Designing a minibinder against a HipA N-terminal domain-containing protein

The target was a HipA N-terminal domain-containing protein from Coriobacteriia, possibly just one domain of it.

Target sequence: MRQLDVYLGESLIGRIVENRKGGRFEYEQSIVGKLAGRPVLSMAFPAKVRPFGEAKTSAWFNGLLPEGNRRDEVCRSLGVLPYDWIGLLAEIGWECAGAVRVFEHAGG

Starting minibinder: MSEEERDTLEELARELVDDYELDAYLRNYSEEERERIAMAFLEFAMEAAGVSPENPEAIMQGLIEKLGADEMRDLFFAALAEVQ

Predicted complex (target, then binder):
Amino acid sequence: MRQLDVYLGESLIGRIVENRKGGRFEYEQSIVGKLAGRPVLSMAFPAKVRPFGEAKTSAWFNGLLPEGNRRDEVCRSLGVLPYDWIGLLAEIGWECAGAVRVFEHAGG
Amino acid sequence: MSEEERDTLEELARELVDDYELDAYLRNYSEEERERIAMAFLEFAMEAAGVSPENPEAIMQGLIEKLGADEMRDLFFAALAEVQ
């Protein structure tokens, strides 16, 4: 079961937690406490306690990743399956364009 | 529309209700009524965002690009009113 940490600038704002229902984004409780109801990740992701669904999470985070032939090329070089957006994000999410950065969660 | 496509849309509709925390407004409705309301909500959202149901994988992307949380809430209450 994989977990990724999600930063906006220098701030840890949440995490993607993978389970058998897929990968679901959820905010840090401190973010919800400060900004409840306000868009943080995007206009479609208001700060709230409950995790977002897999379809919404994957749709948004796939938008940060290469598509088409470039995705295939990058995935081949990294040994990641192209449909494994969580695995790809774990490898290259630290260098995404924009302010969002994603890192594989260290076990401790 | 195939049965698989309809099942996929029903799953998206339920996810949409949950993501916007609108399920509390449905607790006094039967399961059949909840399904009709959720589907009407998804249909209203797709129409408002200009998204076709032909590519279910692209639906959520289109919705989140075009509609914010306030707009989705308004569309939900419109769907709730229509099903009653």
């Amino acid at each position: 079961m994989r977990q990724l940490d999600v930063y906006l600038g220098e701030s840890l704002i949440g995490r993607i937690v993978e389970n058998r229902k897929g990968g679901r984004f959820e905010y840090e409780q401190s973010i919800v406490g400060k900004l409840a109801g306000r868009p943080v990740l995007s206009m479609a992701f208001p700060a709230k306690v409950r995790p977002f669904g897999e379809a919404k999470t994957s749709a948004w985070f796939n938008g940060l990743l290469p598509e088409g032939n470039r995705r295939d090329e990058v995935c081949r070089s990294l040994g990641v399956l192209p449909y494994d957006w969580i695995g790809l994000l774990a490898e290259i999410g630290w260098e995404c364009a924009g302010a969002v950065r994603v890192f594989e969660h260290a076990g401790g | 529309m195939s049965e698989e496509e309809r099942d996929t849309l029903e799953e998206l509709a339920r996810e949409l209700v949950d993501d916007y925390e609108l399920d509390a407004y449905l607790r006094n409705y039967s399961e059949e009524e909840r399904e009709r309301i959720a589907m009407a909500f998804l249909e209203f959202a797709m129409e408002a965002a200009g998204v076709s149901p032909e590519n279910p994988e692209a639906i959520m992307q289109g919705l989140i690009e075009k509609l914010g949380a306030d707009e989705m809430r308004d569309l939900f209450f419109a769907a709730l009113a229509e099903v009653q």

All structures and binding effects described here were computed, and none was measured.

The first mutant, Q61K/L67F, was a far better predicted binder than the start and became the incumbent, the design on which further edits were made. The start had no reliable placement on the target. In the mutant, binder K61 in helix 4 only grazed target A59 and E67, and binder F67 in the following loop brushed target A44. Such light contacts did not explain the size of the gain.

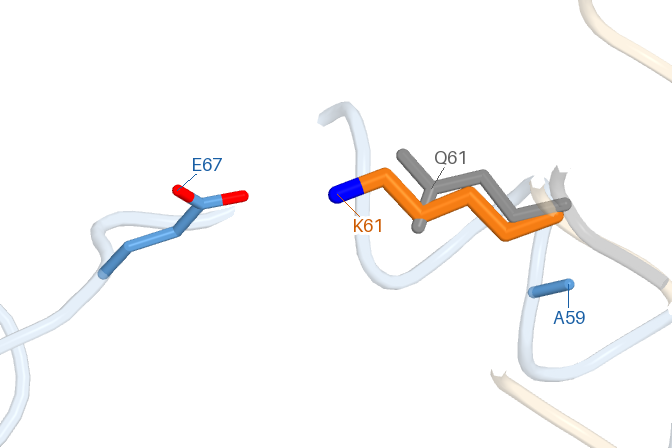
Q61K near target A59 and E67, with the old side chain gray, the new one orange and target residues blue. The close-ups each come from a single predicted structure, whose polar contacts are dashed; the description keeps to bonds found in a majority of the models.

D18E/E57S ranked lower than the incumbent and was dropped. In helix 1, binder D18 had formed a salt bridge with target R50, whereas E18 only skimmed target K48 and R50. In helix 4, binder E57 had hydrogen-bonded to target S58 and N62 and rested against S58 and A59. The shorter serine kept only the S58 hydrogen bond. Either loss could have outweighed new packing between binder E15 and target G53.

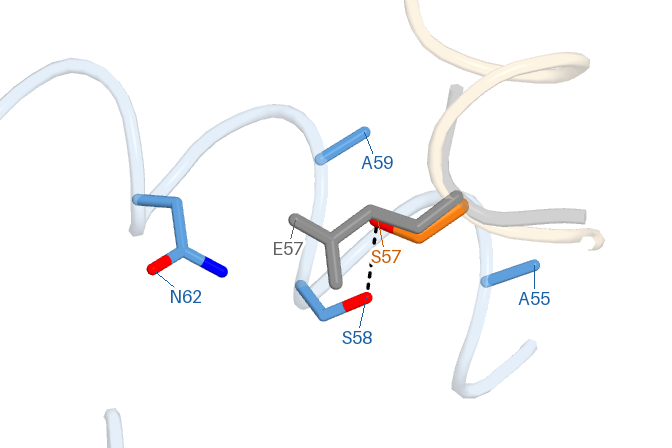
E57S beside target S58, A59 and N62.

With D23E/F77E, predicted affinity rose, and both edits were kept. Binder D23 in helix 2 traded a salt bridge with target R50 for a glancing contact, while position 77 in helix 5 had no lasting target contact before or after. The contacts did not account for the improvement.

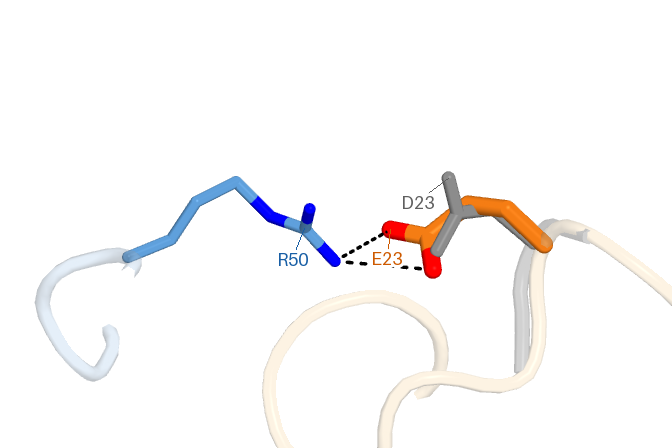
D23E beside target R50.

D19G/E57D/I64V ranked far lower, and no dependable complex was modelled. Binder D19 had lain against target F52 and K56 and hydrogen-bonded to the G53 backbone, while binder I64 had nestled among target A44, K56, A59 and W60. All three edits shortened or removed an interface side chain, so lost reach and packing were plausible causes.

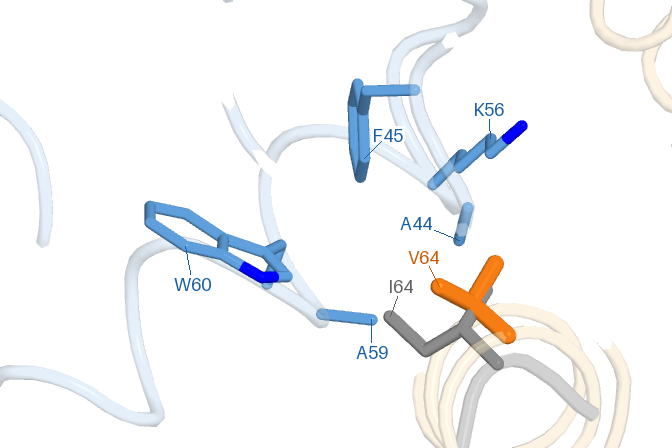
I64V overlaid on the earlier pose, among target A44, F45, K56, A59 and W60.

Predicted affinity fell sharply with E57A/I64E, which had no convincing binding mode. Alanine could not reproduce binder E57's hydrogen bonds to target S58 and N62. Glutamate at binder position 64 would have put a charge into the largely nonpolar patch around target A44, A59 and W60, where shedding its water would probably be costly.

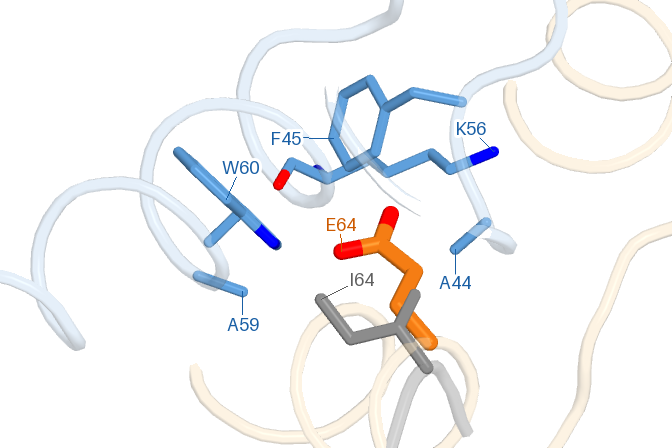
I64E overlaid on the earlier pose, among target A44, F45, K56, A59 and W60.

D18E/A24P/N28G was a better predicted binder and became the incumbent. Where binder D18 had paired with target R50 alone, the longer E18 formed salt bridges with both R24 and R50. Binder E15 also gained packing against target E54 and A55 and a hydrogen bond to the E54 backbone. Binder positions 24 and 28 made no sustained target contact. The extra bridge may have helped, but D18E had not made it alongside E57S, so it seemed to depend on context.

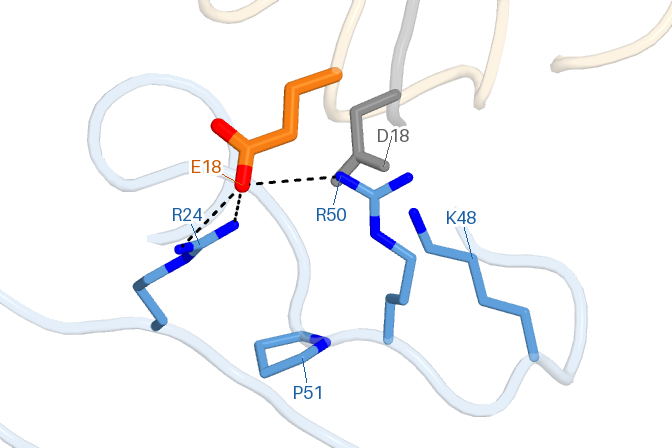
D18E near target R24, K48 and R50.

E18S/K61L ranked far lower and could not be placed with confidence. Serine lacked the charge and length with which binder E18 had engaged target R24 and R50. Binder K61 had only brushed target A59 and E67, but it had arrived with the first large gain, so its removal could also have mattered.

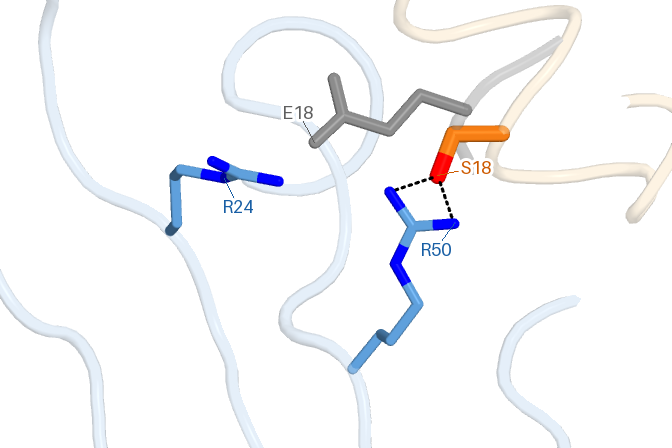
E18S beside target R24 and R50.

Y20Q/E57R was a much poorer predicted binder, with no trustworthy docking. Binder Y20 had hydrogen-bonded to target K56, which glutamine might not reach. Arginine at binder position 57 replaced a hydrogen-bond acceptor with a bulky, positive donor, probably a poor match for target S58 and N62.

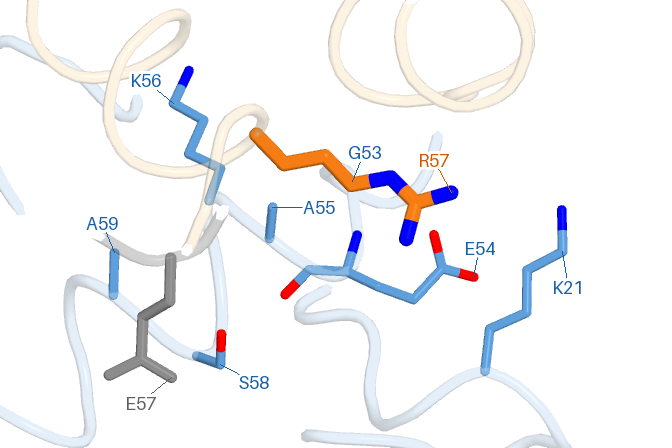
E57R overlaid on the earlier pose, near target K56, S58 and A59.

For L12K/E15D/E18R, predicted affinity fell steeply and the binding mode became uncertain. Binder L12 had only grazed target A55, but binder E15 had hydrogen-bonded to the backbone of target E54, A55 and K56, a fit that aspartate may have been too short to keep. E18R set a positive charge opposite target R24 and R50, presumably turning attraction into repulsion.

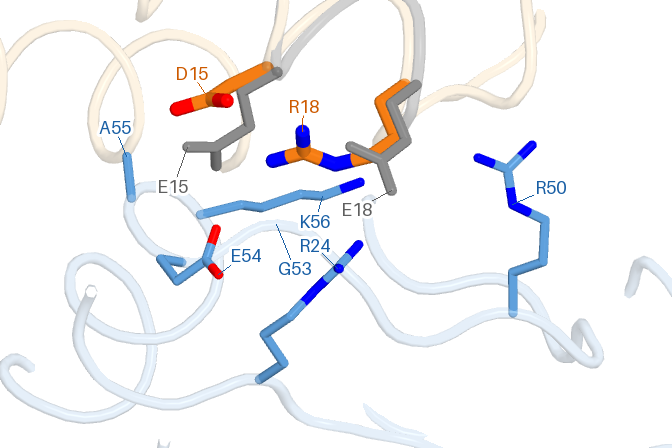
E15D/E18R overlaid on the earlier pose, with target R24, R50 and G53 through K56.

E21G/A69S ranked far lower. Glycine removed the binder loop's packing against target R50. At the start of helix 5, binder S69 kept alanine's backbone hydrogen bond with target M43 and added another to that backbone, but lost the packing against target P46. Elsewhere, binder Y20 settled against target K56, while binder E15 lost packing on target E54 and A55, and binder D19 lost its backbone hydrogen bond to target K48. The new contacts apparently did not offset the wider loosening.

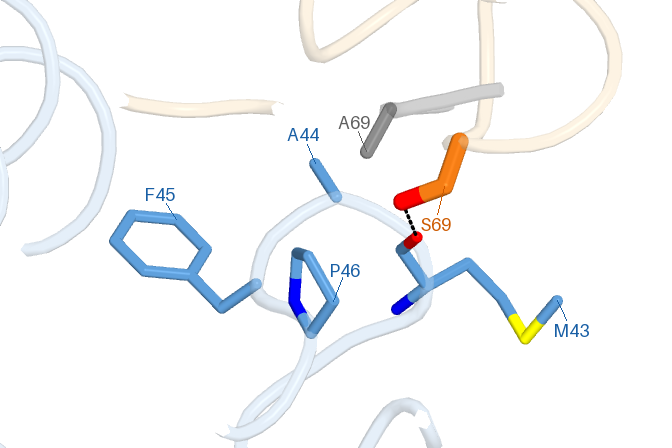
A69S beside target M43, A44, F45 and P46.

E57L/G68L was a far poorer predicted binder. Binder L57 still lay against target S58 and A59 but could not make glutamate's hydrogen bonds. Binder L68 pressed on target M43, which glycine had only skimmed, yet binder A69 lost its backbone bond to M43, and binder D19 its salt bridge to target K56. The loop may have needed glycine's conformational freedom.

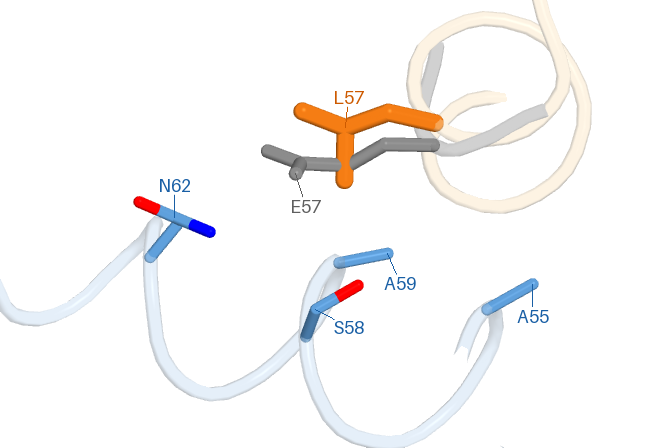
E57L beside target S58, A59 and N62.

Predicted affinity fell a long way with Y20D/M60Q/A69M, and no reliable complex emerged. Binder M60 had covered target A55, K56 and A59, a surface likely to suit methionine better than polar glutamine. The other edits removed the tyrosine that bonded to target K56 and added bulk where alanine had fitted against target P46.

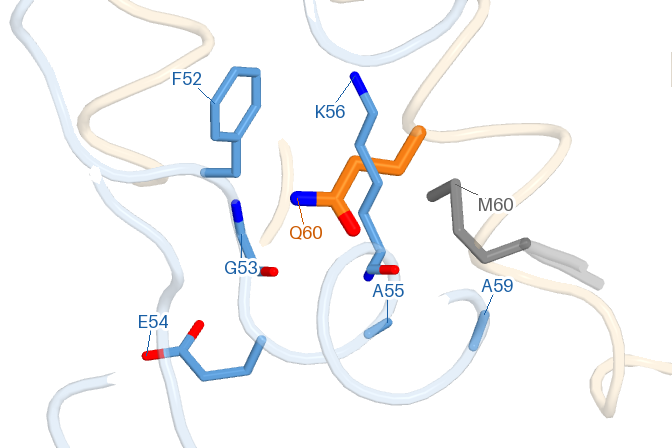
M60Q overlaid on the earlier pose, near target A55, K56 and A59.

E5Q/Y29L/E82R ranked higher and became the incumbent. These binder positions, in helix 1, a loop and helix 5 respectively, had no persistent target contact in either version. The contacts therefore left the gain unexplained, though an effect on the binder's fold or overall charge was possible.

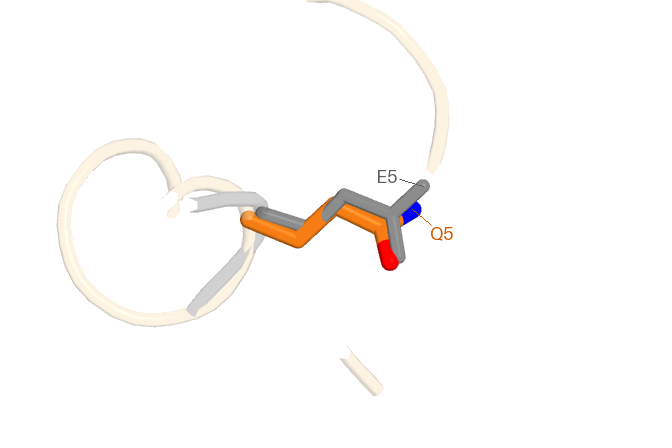
E5Q, with no target residue close enough to draw.

D19E/E23G/P56D was a much poorer predicted binder, without a well-defined placement. Binder D19 had fitted against target K48, F52, G53 and K56, where even a slightly longer acid might not sit well. Glycine removed the salt bridge that binder E23 by then made with target R50. Binder P56 had only brushed target A55, though it may have helped shape the start of helix 4.

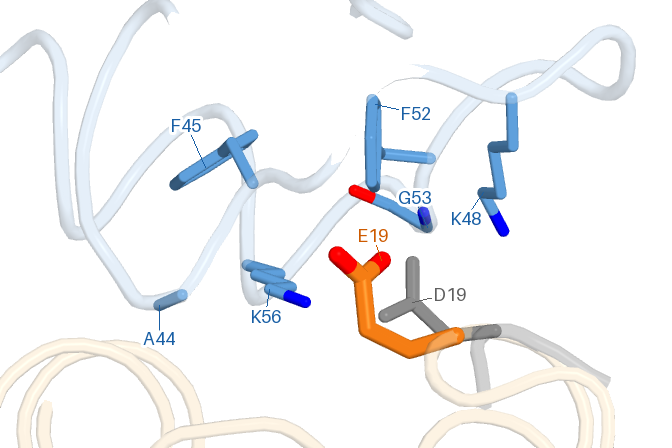
D19E overlaid on the earlier pose, among target K48, F52, G53 and K56.

L12V/E21R/A69L ranked far lower. Binder V12 lost leucine's faint contact with target A55. Binder R21, perhaps repelled, left target R50 and grazed target A36, G37 and A47. Binder L69 only skimmed target M43, without alanine's backbone bond or P46 packing. Although binder E18 gained a salt bridge to target K48, binder E11 lost its bridge to target K21, and binder E15 swapped a hydrogen bond to the target backbone at E54 for one at G53, suggesting a shifted interface.

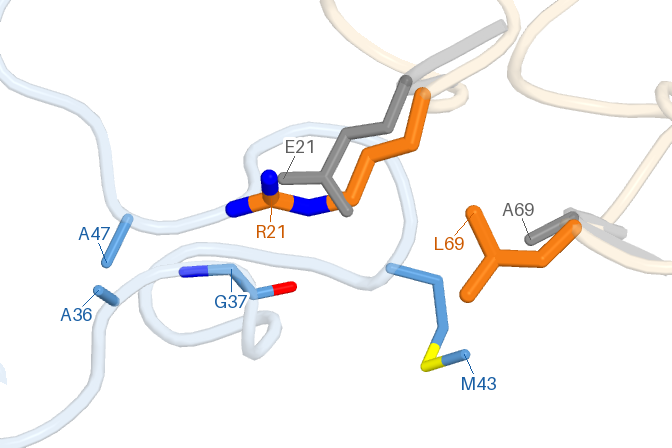
E21R/A69L with the old binder overlaid on the new pose, near target A36, G37, M43 and A47.

With E15R/D19G, predicted affinity fell heavily and the complex could not be modelled confidently. These two binder acids had gripped the target backbone from G53 to K56, and D19 had also paired with the charge of target K56. Losing both likely unmoored helix 1.

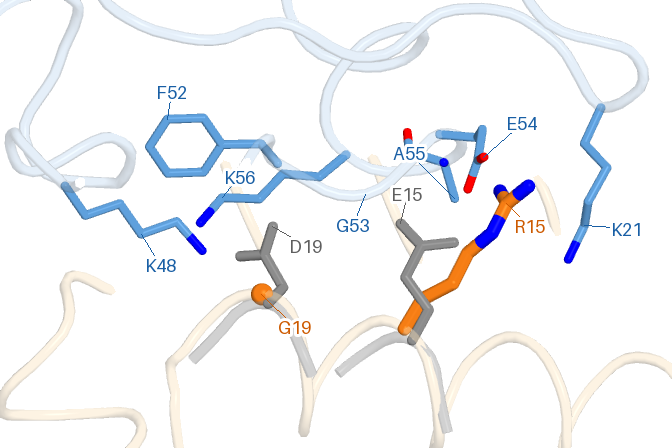
E15R/D19G overlaid on the earlier pose, with target K21, K48 and F52 through K56.

E18I/M60E/A69M was a far poorer predicted binder, with no dependable orientation. Isoleucine could not form salt bridges with target R24 and R50, glutamate brought charge to the methyl groups of target A55 and A59, and methionine may have crowded target P46. Any of these could have contributed.

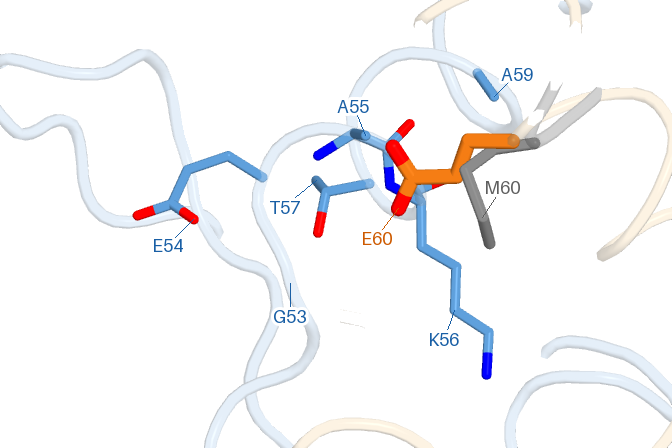
M60E overlaid on the earlier pose, near target A55, K56 and A59.

E23R/E57H ranked far lower. Reversing the charge at binder position 23 abolished its salt bridge with target R50. Binder H57 only grazed target S58 and A59, without glutamate's hydrogen bonds to S58 and N62. The disturbance seemed to spread, as binder E11 lost its bridge to target K21 and binder E15 its bond to the target E54 backbone.

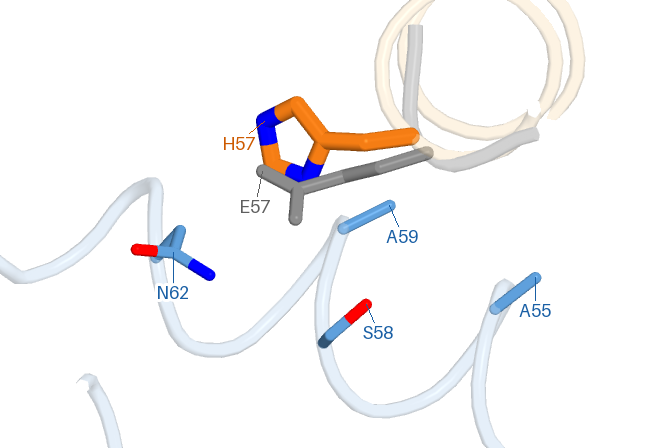
E57H beside target S58, A59 and N62.

The best design was the incumbent left by E5Q/Y29L/E82R, carrying E5Q/D18E/D23E/A24P/N28G/Y29L/Q61K/L67F/F77E/E82R in all. It was a far better predicted binder than the start and had a confidently modelled interface.

Final sequence: MSEEQRDTLEELARELVEDYELEPYLRGLSEEERERIAMAFLEFAMEAAGVSPENPEAIMKGLIEKFGADEMRDLFEAALARVQ

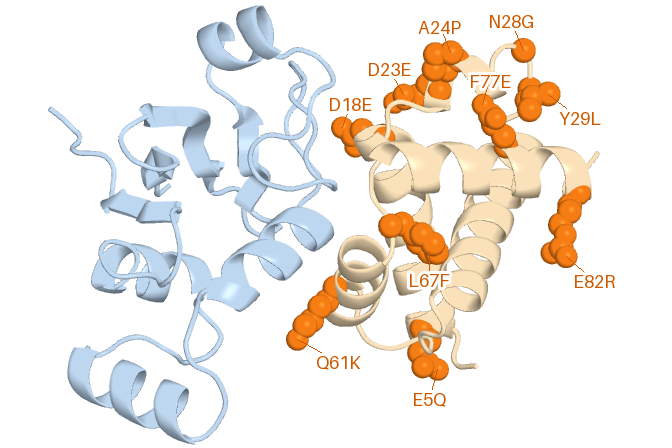
The whole final complex, with the target pale blue, the binder pale orange and side chains that differ from the start as orange spheres.

The predictions favored an acidic binder face across helix 1 and the start of helix 2. Binder E11 paired with target K21, E18 with target R24 and R50, D19 with target K56, and E23 with target R50. Binder E15 held the target backbone despite the nearby charge of target E54, while binder Y20 bonded to target K56 and binder E21 leaned on target R50.

On helix 4, they favored glutamate at binder position 57 for hydrogen bonds to target S58 and N62, and nonpolar M60 and I64 over the patch around target A59. A small alanine at binder position 69 suited the close approach to target M43 and P46. Mutants that removed or reversed the interface acids, put polar groups at 60 or 64, or enlarged 68 or 69 all ranked lower, so those were the changes to avoid. Because edits always came in groups, each of these positional preferences remained an inference.